# Fitting a minibinder to a fungal killer toxin

The binder covered a patch of the killer toxin from Basidiobolus meristosporus CBS 931.73 made largely of loops, with a little helix and strand. This surface offered an acidic side chain, exposed hydrophobic residues and backbone groups free to form hydrogen bonds.

Toxin sequence: MKASTITAGITAILSMVLLTQVDALGINCRGSSECATTGNSLNQLVAKVCSLPGGNIYGPGVRIATNCHILGGIAAFTQKTGSSISASKACSLLHELQNHGCNVCGSVPLGYPGDNDVNHGELTVNYVGNCS

Starting 94-residue minibinder: MKYLNLSEEEKEEIREAADEFMEENPDNDEVTRASALIYGAKLFLYEELGEDPRKYKFDVDYDEDLDRYSVRFRELDENGNPDEDADEIKIELI

Backbone model:
């Protein structure tokens, strides 16, 4: 390709590639629209999880801890994995979620920071209506 | 869809609770006008109507053409999912 053709063609192709490329979703503060509707905070839930015996083991999707309010709650649990997690690992990952700047809900990849892809498994904090 | 017909004074109570919630959480960027209006609606249901807000799934709509928020809520089923057979209830706020 000539310089002009390369510049125009590369720019157009690169722009289309950049516009259509989707990076894996990493550590994030996404959650239910009801996350910030109860007065619960991520900090409260982190305190609960980090107070658990570090060797406790939680299966996939099991609520590790829940913080409840009369208006609803938030819970921590794993998703997109068949593996169990220890309370000490969950505590460490939740601190990463805090350091990321999340205030209520979010998800951190189980391999964070080295494998920053929630589709490889994640620890999630999200809203729960059934709060017990 | 059913409408919960609140007086303007009752709607103002919800909006004021939402404003207070936002003011109390200035550093929490996850608290938005949408989430605060759900907070206000939940608080109103609990305090004024004696309902348990945890029995419902809440959503908020923003109509860009009318510059209007609405809160919608629907009973949860036994499994904690929105009950597709229950009527959805709507409050028009602004």
């Amino acid at each position: 390709m000539k310089a002009s053709t390369i510049t125009a063609g590369i720019t157009a192709i690169l722009s289309m590639v950049l516009l259509t490329q989707v990076d894996a979703l990493g550590i994030n503060c996404r959650g239910s629209s009801e996350c910030a509707t109860t007065g619960n905070s991520l900090n409260q839930l982190v305190a609960k999880v980090c107070s658990l015996p570090g060797g406790n083991i939680y299966g996939p999707g099991v609520r590790i801890a829940t913080n409840c309010h009369i208006l609803g709650g938030i819970a921590a649990f794993t998703q997109k994995t068949g593996s169990s997690i220890s309370a000490s690992k969950a505590c460490s990952l939740l601190h990463e979620l805090q350091n990321h700047g999340c205030n209520v809900c979010g998800s951190v990849p189980l391999g964070y920071p080295g494998d920053n892809d929630v589709n490889h498994g994640e620890l999630t904090v999200n809203y729960v209506g059934n709060c017990s | 869809m059913k409408y919960l017909n609140l007086s303007e004074e009752e709607k103002e109570e919800i909006r004021e609770a939402a404003d207070e919630f936002m003011e109390e959480n200035p550093d929490n960027d996850e608290v938005t006008r949408a989430s605060a209006l759900i907070y206000g609606a939940k608080l109103f249901l609990y305090e004024e109507l004696g309902e348990d807000p945890r029995k419902y799934k809440f959503d908020v709509d923003y109509d860009e053409d009318l510059d209007r928020y609405s809160v919608r809520f629907r009973e949860l089923d036994e499994n904690g999912n929105p009950d597709e057979d229950a009527d959805e209830i709507k409050i028009e706020l602004i």

The binder's second helix lay across toxin Ala36, Thr37, Ile70 and Leu71. Its second strand ran beside toxin Glu34, and the loop between its first two helices reached toxin Asn103.

Each mutant was made from the working design, the best sequence up to that point. All structures and binding effects here are computed estimates that experiments would have to confirm. Residues belong to the binder unless marked as the toxin's.

## Mutant 1

Tyr46→Val shrank a second-helix residue that rested against toxin Ile70. Benchmarked against the working design, the mutant ranked about equally for predicted binding and was not kept. Valine only grazed toxin Ile70 and Leu71, suggesting that the ring's closer contact had added little.

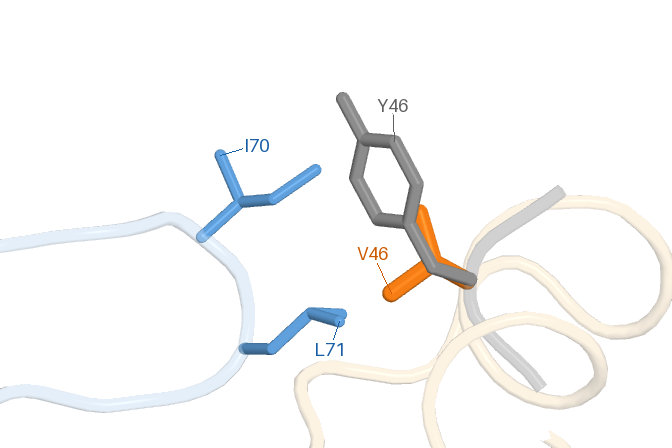
Tyr46→Val near toxin Ile70 and Leu71, with the old side chain gray, the new one orange and the toxin's residues blue. Only one of the repeated predictions is pictured each time, with dashes for its possible hydrogen bonds; only those that persist from model to model count as bonds in the text.

## Mutant 2

Glu30→Arg reversed the charge of a loop residue hydrogen-bonded to the backbone of toxin Asn103 and Val104. Arg54→Ala trimmed another that lay against toxin Ile70, Leu71 and Gly72. Introducing the pair sharply decreased predicted affinity. No reliable binding arrangement emerged, so a disrupted loop, lost packing or both could have been responsible.

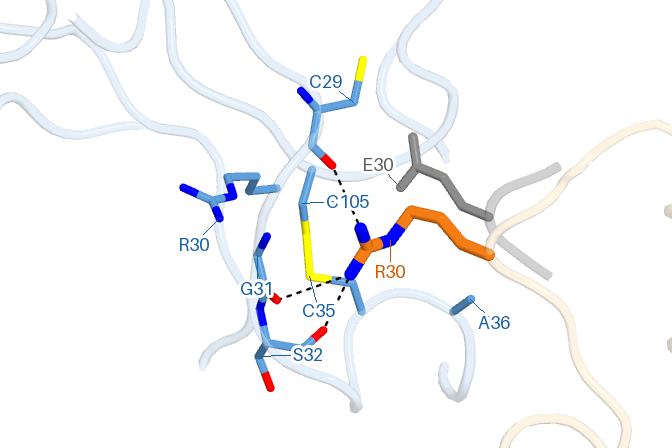
Glu30→Arg with nearby toxin residues, including Cys29, Arg30 and Cys105.

## Mutant 3

Asn28→Ser altered a loop contact with toxin Asn103, and Phe58→Tyr a strand residue whose backbone bonded to toxin Glu34. Lys42→Tyr replaced a helix residue that formed a salt bridge with that glutamate and hydrogen bonds to toxin Thr37, Tyr127 and the Leu71 backbone.

With these in place, the binder was predicted to fall far short of the working design, and its placement became uncertain. Tyrosine cannot reproduce lysine's charged network, a likely explanation, although that mutation was never tested alone.

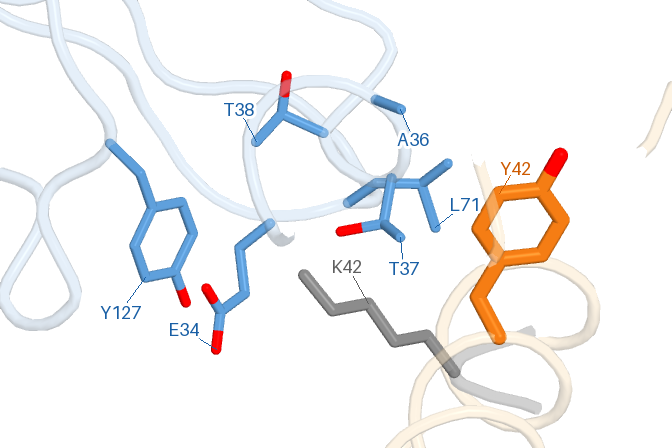
Lys42→Tyr among toxin Glu34, Thr37, Leu71 and Tyr127.

## Mutant 4

Asn28→Met, Asp29→Asn and Glu30→Asn rewrote the loop between the helices. Asn28 had leaned on toxin Asn103, Asp29 had scarcely reached it, and Glu30 had bonded to the backbone there and at toxin Val104. The predictions suggested better binding, and this became the working design.

Met28 kept the old contact. Asn29 settled against toxin Cys29, Cys102 and Asn103, hydrogen-bonding to the backbone of toxin Gly101 and Asn103. Asn30 bonded to the backbone of toxin Cys29 and Cys105 and touched toxin Cys35. Elsewhere, Ile38 gained contact with toxin Ser33 and Glu34, and Arg54 with toxin Cys131, while Ser35 lost its hold on toxin Ala36.

Amides can donate as well as accept hydrogen bonds, so they probably suited this exposed backbone better than carboxylates did.

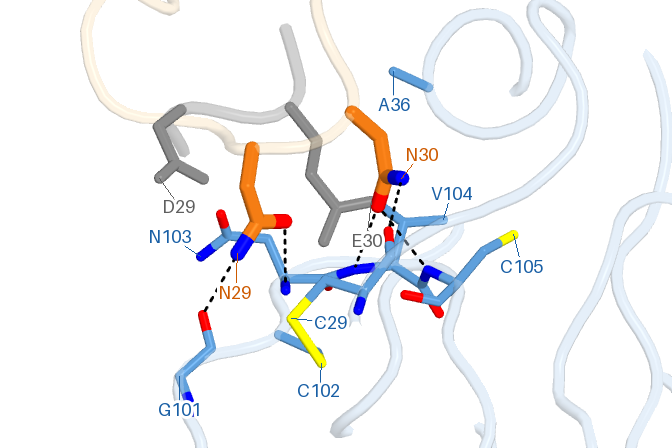
Glu30→Asn and Asp29→Asn beside toxin Cys29 and the stretch from Gly101 to Cys105.

## Mutant 5

Lys57→Arg and Phe58→Asp changed strand residues that held toxin Glu34, the first by a salt bridge and the second by packing and a backbone hydrogen bond. Leu76→Ala shortened a loop residue resting on toxin Gly129 and Asn130. The mutant ranked far below the working design for predicted binding, with no dependable pose. Placing an acid near the glutamate while removing hydrophobic bulk may explain the drop.

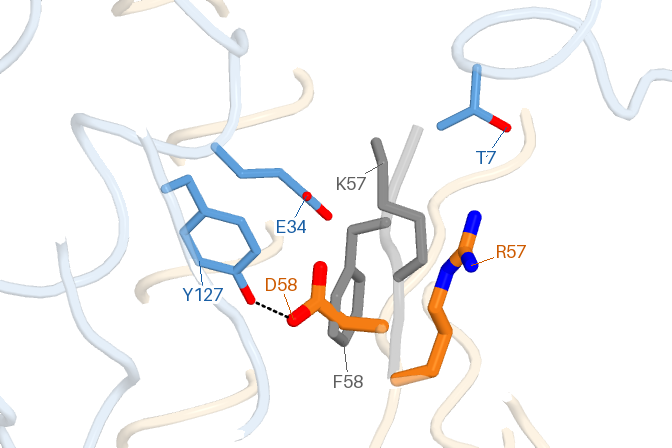
Phe58→Asp and Lys57→Arg with toxin Thr7, Glu34 and Tyr127.

## Mutant 6

Ala34→Phe enlarged a second-helix residue that just brushed toxin Ser33. Introducing it increased predicted affinity, and it was carried forward. Phenylalanine made the same faint contact, so the interface did not explain the gain. The ring might have steadied the binder's own fold.

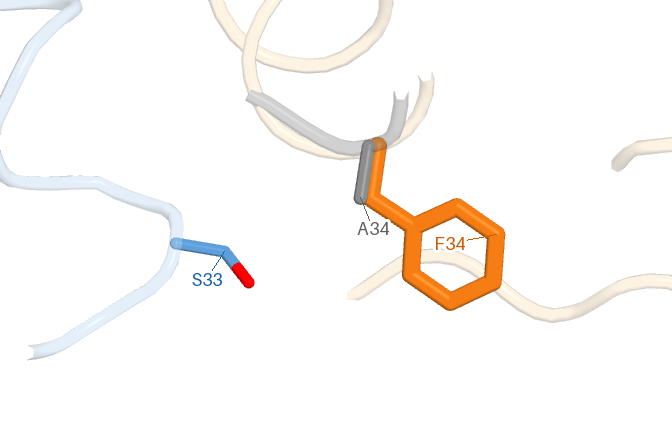
Ala34→Phe near toxin Ser33.

## Mutant 7

Phe34→Leu and Ser35→Gly changed helix residues that skimmed toxin Ser33, with Ser35 also near toxin Thr37. Lys55→Tyr changed a loop residue that hardly reached toxin Asn130. With all three in place, the modelled binder badly underperformed the working design and found no clear position. The old contacts were slight, so glycine loosening the helix or the loss of the Phe34 ring seemed likelier causes.

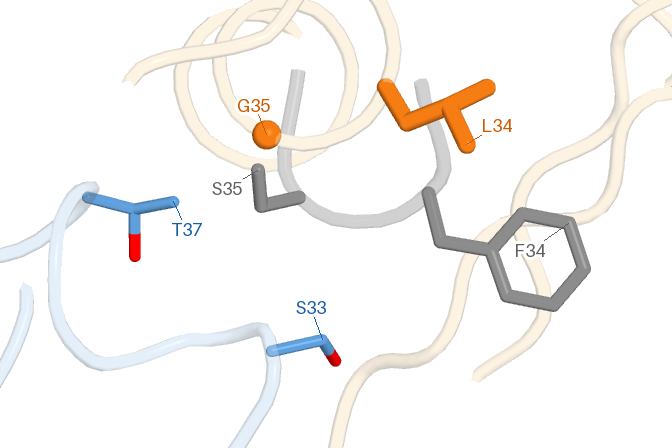
Ser35→Gly and Phe34→Leu beside toxin Ser33 and Thr37.

## Mutant 8

Ser35→Ile replaced the same lightly engaged serine, and Ile38→Lys a helix neighbour seated on toxin Ser33, Glu34 and Thr37. The mutant was expected to bind far worse, and its contacts could not be trusted. Although lysine might have paired with the glutamate, burying a charge where isoleucine had fitted could be costly, as could crowding at position 35.

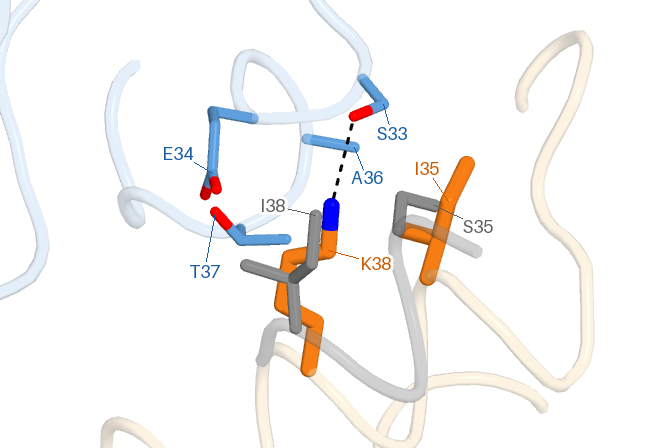
Ile38→Lys and Ser35→Ile with toxin Ser33, Glu34, Ala36 and Thr37.

## Mutant 9

Ser35→Met lengthened the side chain near toxin Ser33 and Thr37. Arg54→Lys changed a residue that lay along toxin Ile70, Gly72 and Cys131 and paired backbones with toxin Asn130. Against the working design, the mutant ranked far lower for predicted binding and lacked a convincing pose. Lysine preserved the charge, so arginine's broad tip may have mattered, or methionine may have been too large.

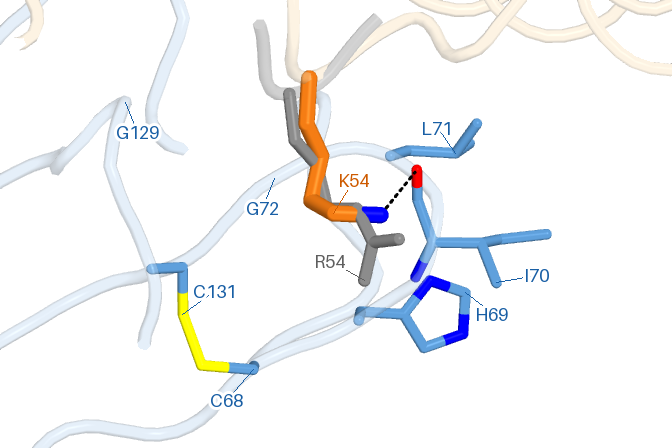
Arg54→Lys near toxin Ile70, Leu71, Gly72 and Cys131.

## Mutant 10

Phe21→Leu altered the first helix's contact with toxin Ala36. In the loops, Pro53→Ile replaced a residue touching toxin Leu71, and Asp77→Arg one whose backbone bonded to toxin Asn130. Introducing them greatly decreased computed affinity and left the complex unresolved. Losing proline's rigidity was one possible cause, inseparable here from the lost ring and reversed charge.

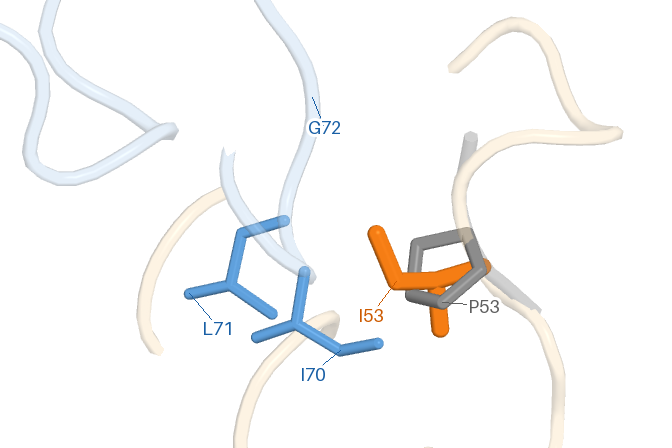
Pro53→Ile beside toxin Ile70, Leu71 and Gly72.

## Mutant 11

Phe21→Tyr and Pro53→Ile revisited the contacts with toxin Ala36 and Leu71, while Asn29→Asp changed the loop residue bonded to toxin Gly101 and Asn103. With these in place, predicted binding appeared far weaker than the working design's.

Tyr21 and Ile53 kept their packing, and the tyrosine even added a hydrogen bond to the backbone of toxin Ala36. Asp29, however, retained only a glancing contact with toxin Asn103, and Asn30 lost its bonds to the toxin's backbone. That pointed to the negative charge dislodging the loop, though the other mutations may have contributed.

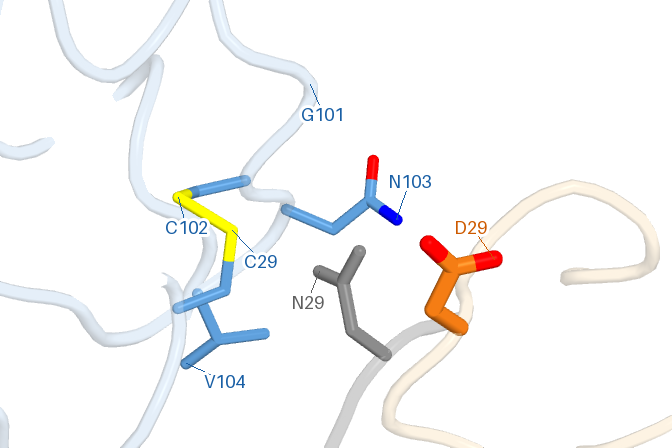
Asn29→Asp with toxin Cys29 and Gly101 through Val104.

## Mutant 12

Glu51→Met, Asn79→Asp and Ala86→Lys changed loop residues with no lasting contact with the toxin. The mutant was predicted to bind better and became the working design. The new residues made no consistent contact either, leaving the gain unexplained by the interface.

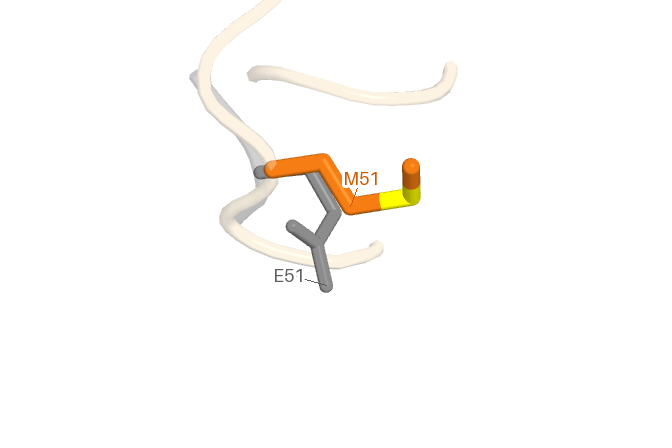
Glu51→Met, with no toxin residue close enough to be drawn.

## Mutant 13

Met28→Val and Asn29→Thr changed the loop pair against toxin Asn103, where Asn29 also engaged toxin Cys29, Gly101 and Cys102. Benchmarked against the working design, the mutant ranked higher for predicted binding, and both mutations were kept.

Val28 still touched toxin Asn103. Thr29 preserved the hydrogen bonds to that residue and the packing on toxin Cys29, but gave up toxin Gly101 and Cys102. New contacts therefore did not account for the gain. Both side chains branch close to the backbone and may have stiffened the loop.

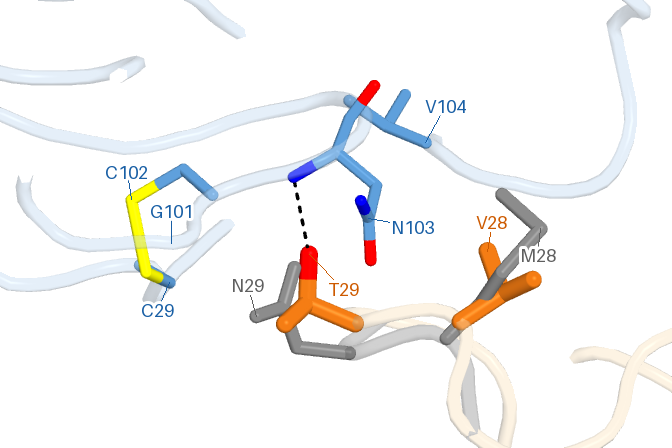
Asn29→Thr and Met28→Val beside toxin Cys29 and Gly101 through Val104.

## Mutant 14

Ile38→Leu reshaped the helix contact with toxin Ser33, Glu34 and Thr37, and Tyr39→Ala removed a ring resting on toxin Thr37 and Leu71. Tyr56→Trp enlarged a strand residue just within reach of toxin Glu34 and Tyr127. Introducing them steeply lowered predicted affinity, and no trustworthy pose remained. The helix may have lost its close fit, or tryptophan may have crowded the site.

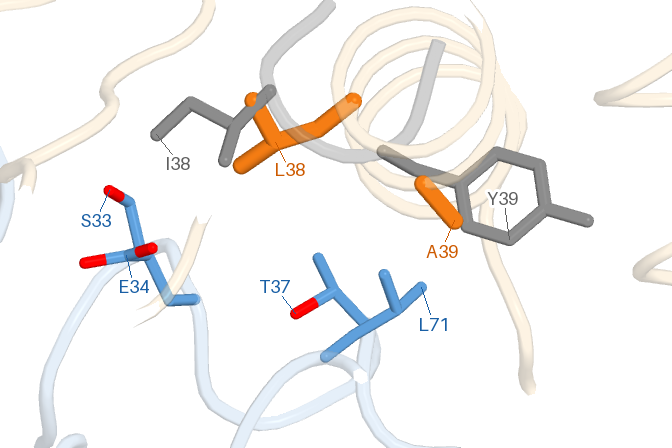
Ile38→Leu and Tyr39→Ala with toxin Ser33, Glu34, Thr37 and Leu71.

## Mutant 15

Ser35→Asn changed a light contact with toxin Ser33, Ala36 and Thr37. Phe58→Tyr added a hydroxyl to the ring beside toxin Glu34, and Leu76→His replaced the leucine on toxin Gly129 and Asn130. With these in place, the binder was predicted to trail the working design by far and could not be placed reliably. Added polarity or bulk may have disturbed the packing, but no single cause was isolated.

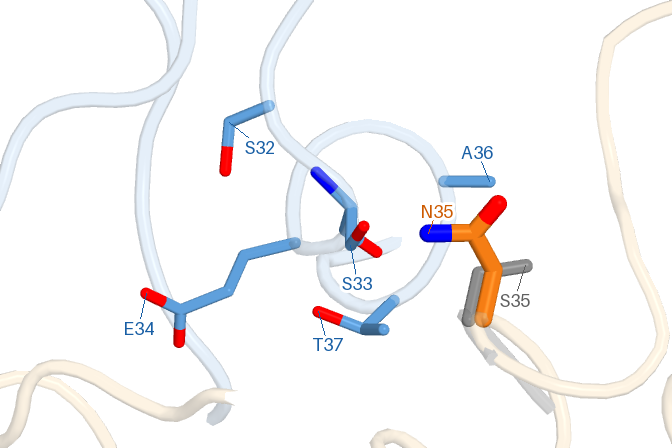
Ser35→Asn laid onto the earlier design's pose, near toxin Ser33, Ala36 and Thr37.

## Mutant 16

Thr29→Val exchanged a hydroxyl for a methyl group in the residue that touched toxin Cys29 and hydrogen-bonded to toxin Asn103. The mutant was expected to bind worse, so threonine stayed.

Valine kept the cysteine contact and its own backbone's bond to toxin Asn103, but lost the other interactions with that residue. Asn30 also stopped packing against toxin Cys105. Since valine and threonine have nearly the same shape, the hydroxyl probably made the difference.

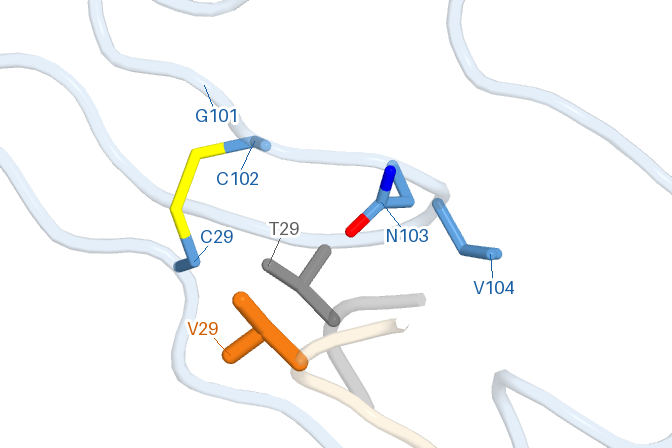
Thr29→Val with toxin Cys29 and Gly101 through Val104.

## What this toxin wants from a binder

The best design was mutant 13, which ranked far above the start for predicted binding and had a confidently modelled interface. It carried Asn28→Val, Asp29→Thr, Glu30→Asn, Ala34→Phe, Glu51→Met, Asn79→Asp and Ala86→Lys.

Final sequence: MKYLNLSEEEKEEIREAADEFMEENPDVTNVTRFSALIYGAKLFLYEELGMDPRKYKFDVDYDEDLDRYSVRFRELDEDGNPDEDKDEIKIELI

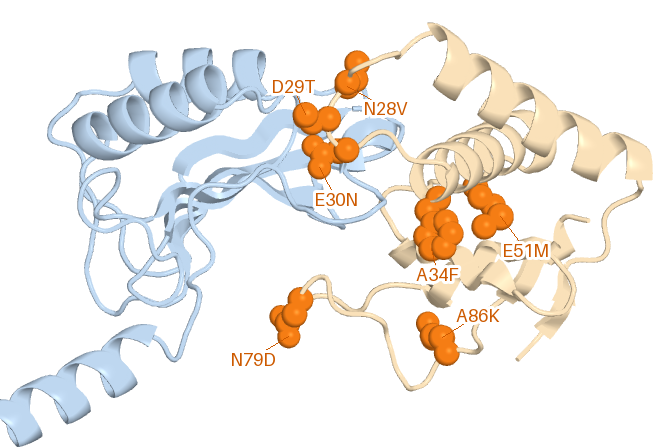
The final complex, with the toxin pale blue, the binder pale orange and side chains that differ from the start as orange spheres.

The predictions favored neutral hydrogen-bonding side chains at binder positions 29 and 30, facing the toxin around Cys29, Asn103 and Cys105. Threonine and asparagine served best, with valine beside them at 28. They also favored phenylalanine at 34 and the combination of Met51, Asp79 and Lys86, for reasons the contacts did not reveal.

Every improved design kept positive Lys42 and Lys57 against toxin Glu34. Hydrophobic packing came from Phe21, Ile38, Tyr39, Pro53, Phe58 and Leu76, while the long Arg54 spanned toxin Ile70 and Cys131. Mutants that changed these residues or the small Ser35 all fared far worse, but each carried several mutations, so the individual requirements remained uncertain. Position 46 tolerated valine.

The predictions argued against an acid or a purely hydrophobic side chain at 29, against disturbing the charges around toxin Glu34, and against thinning the packing over toxin Thr37 and Leu71.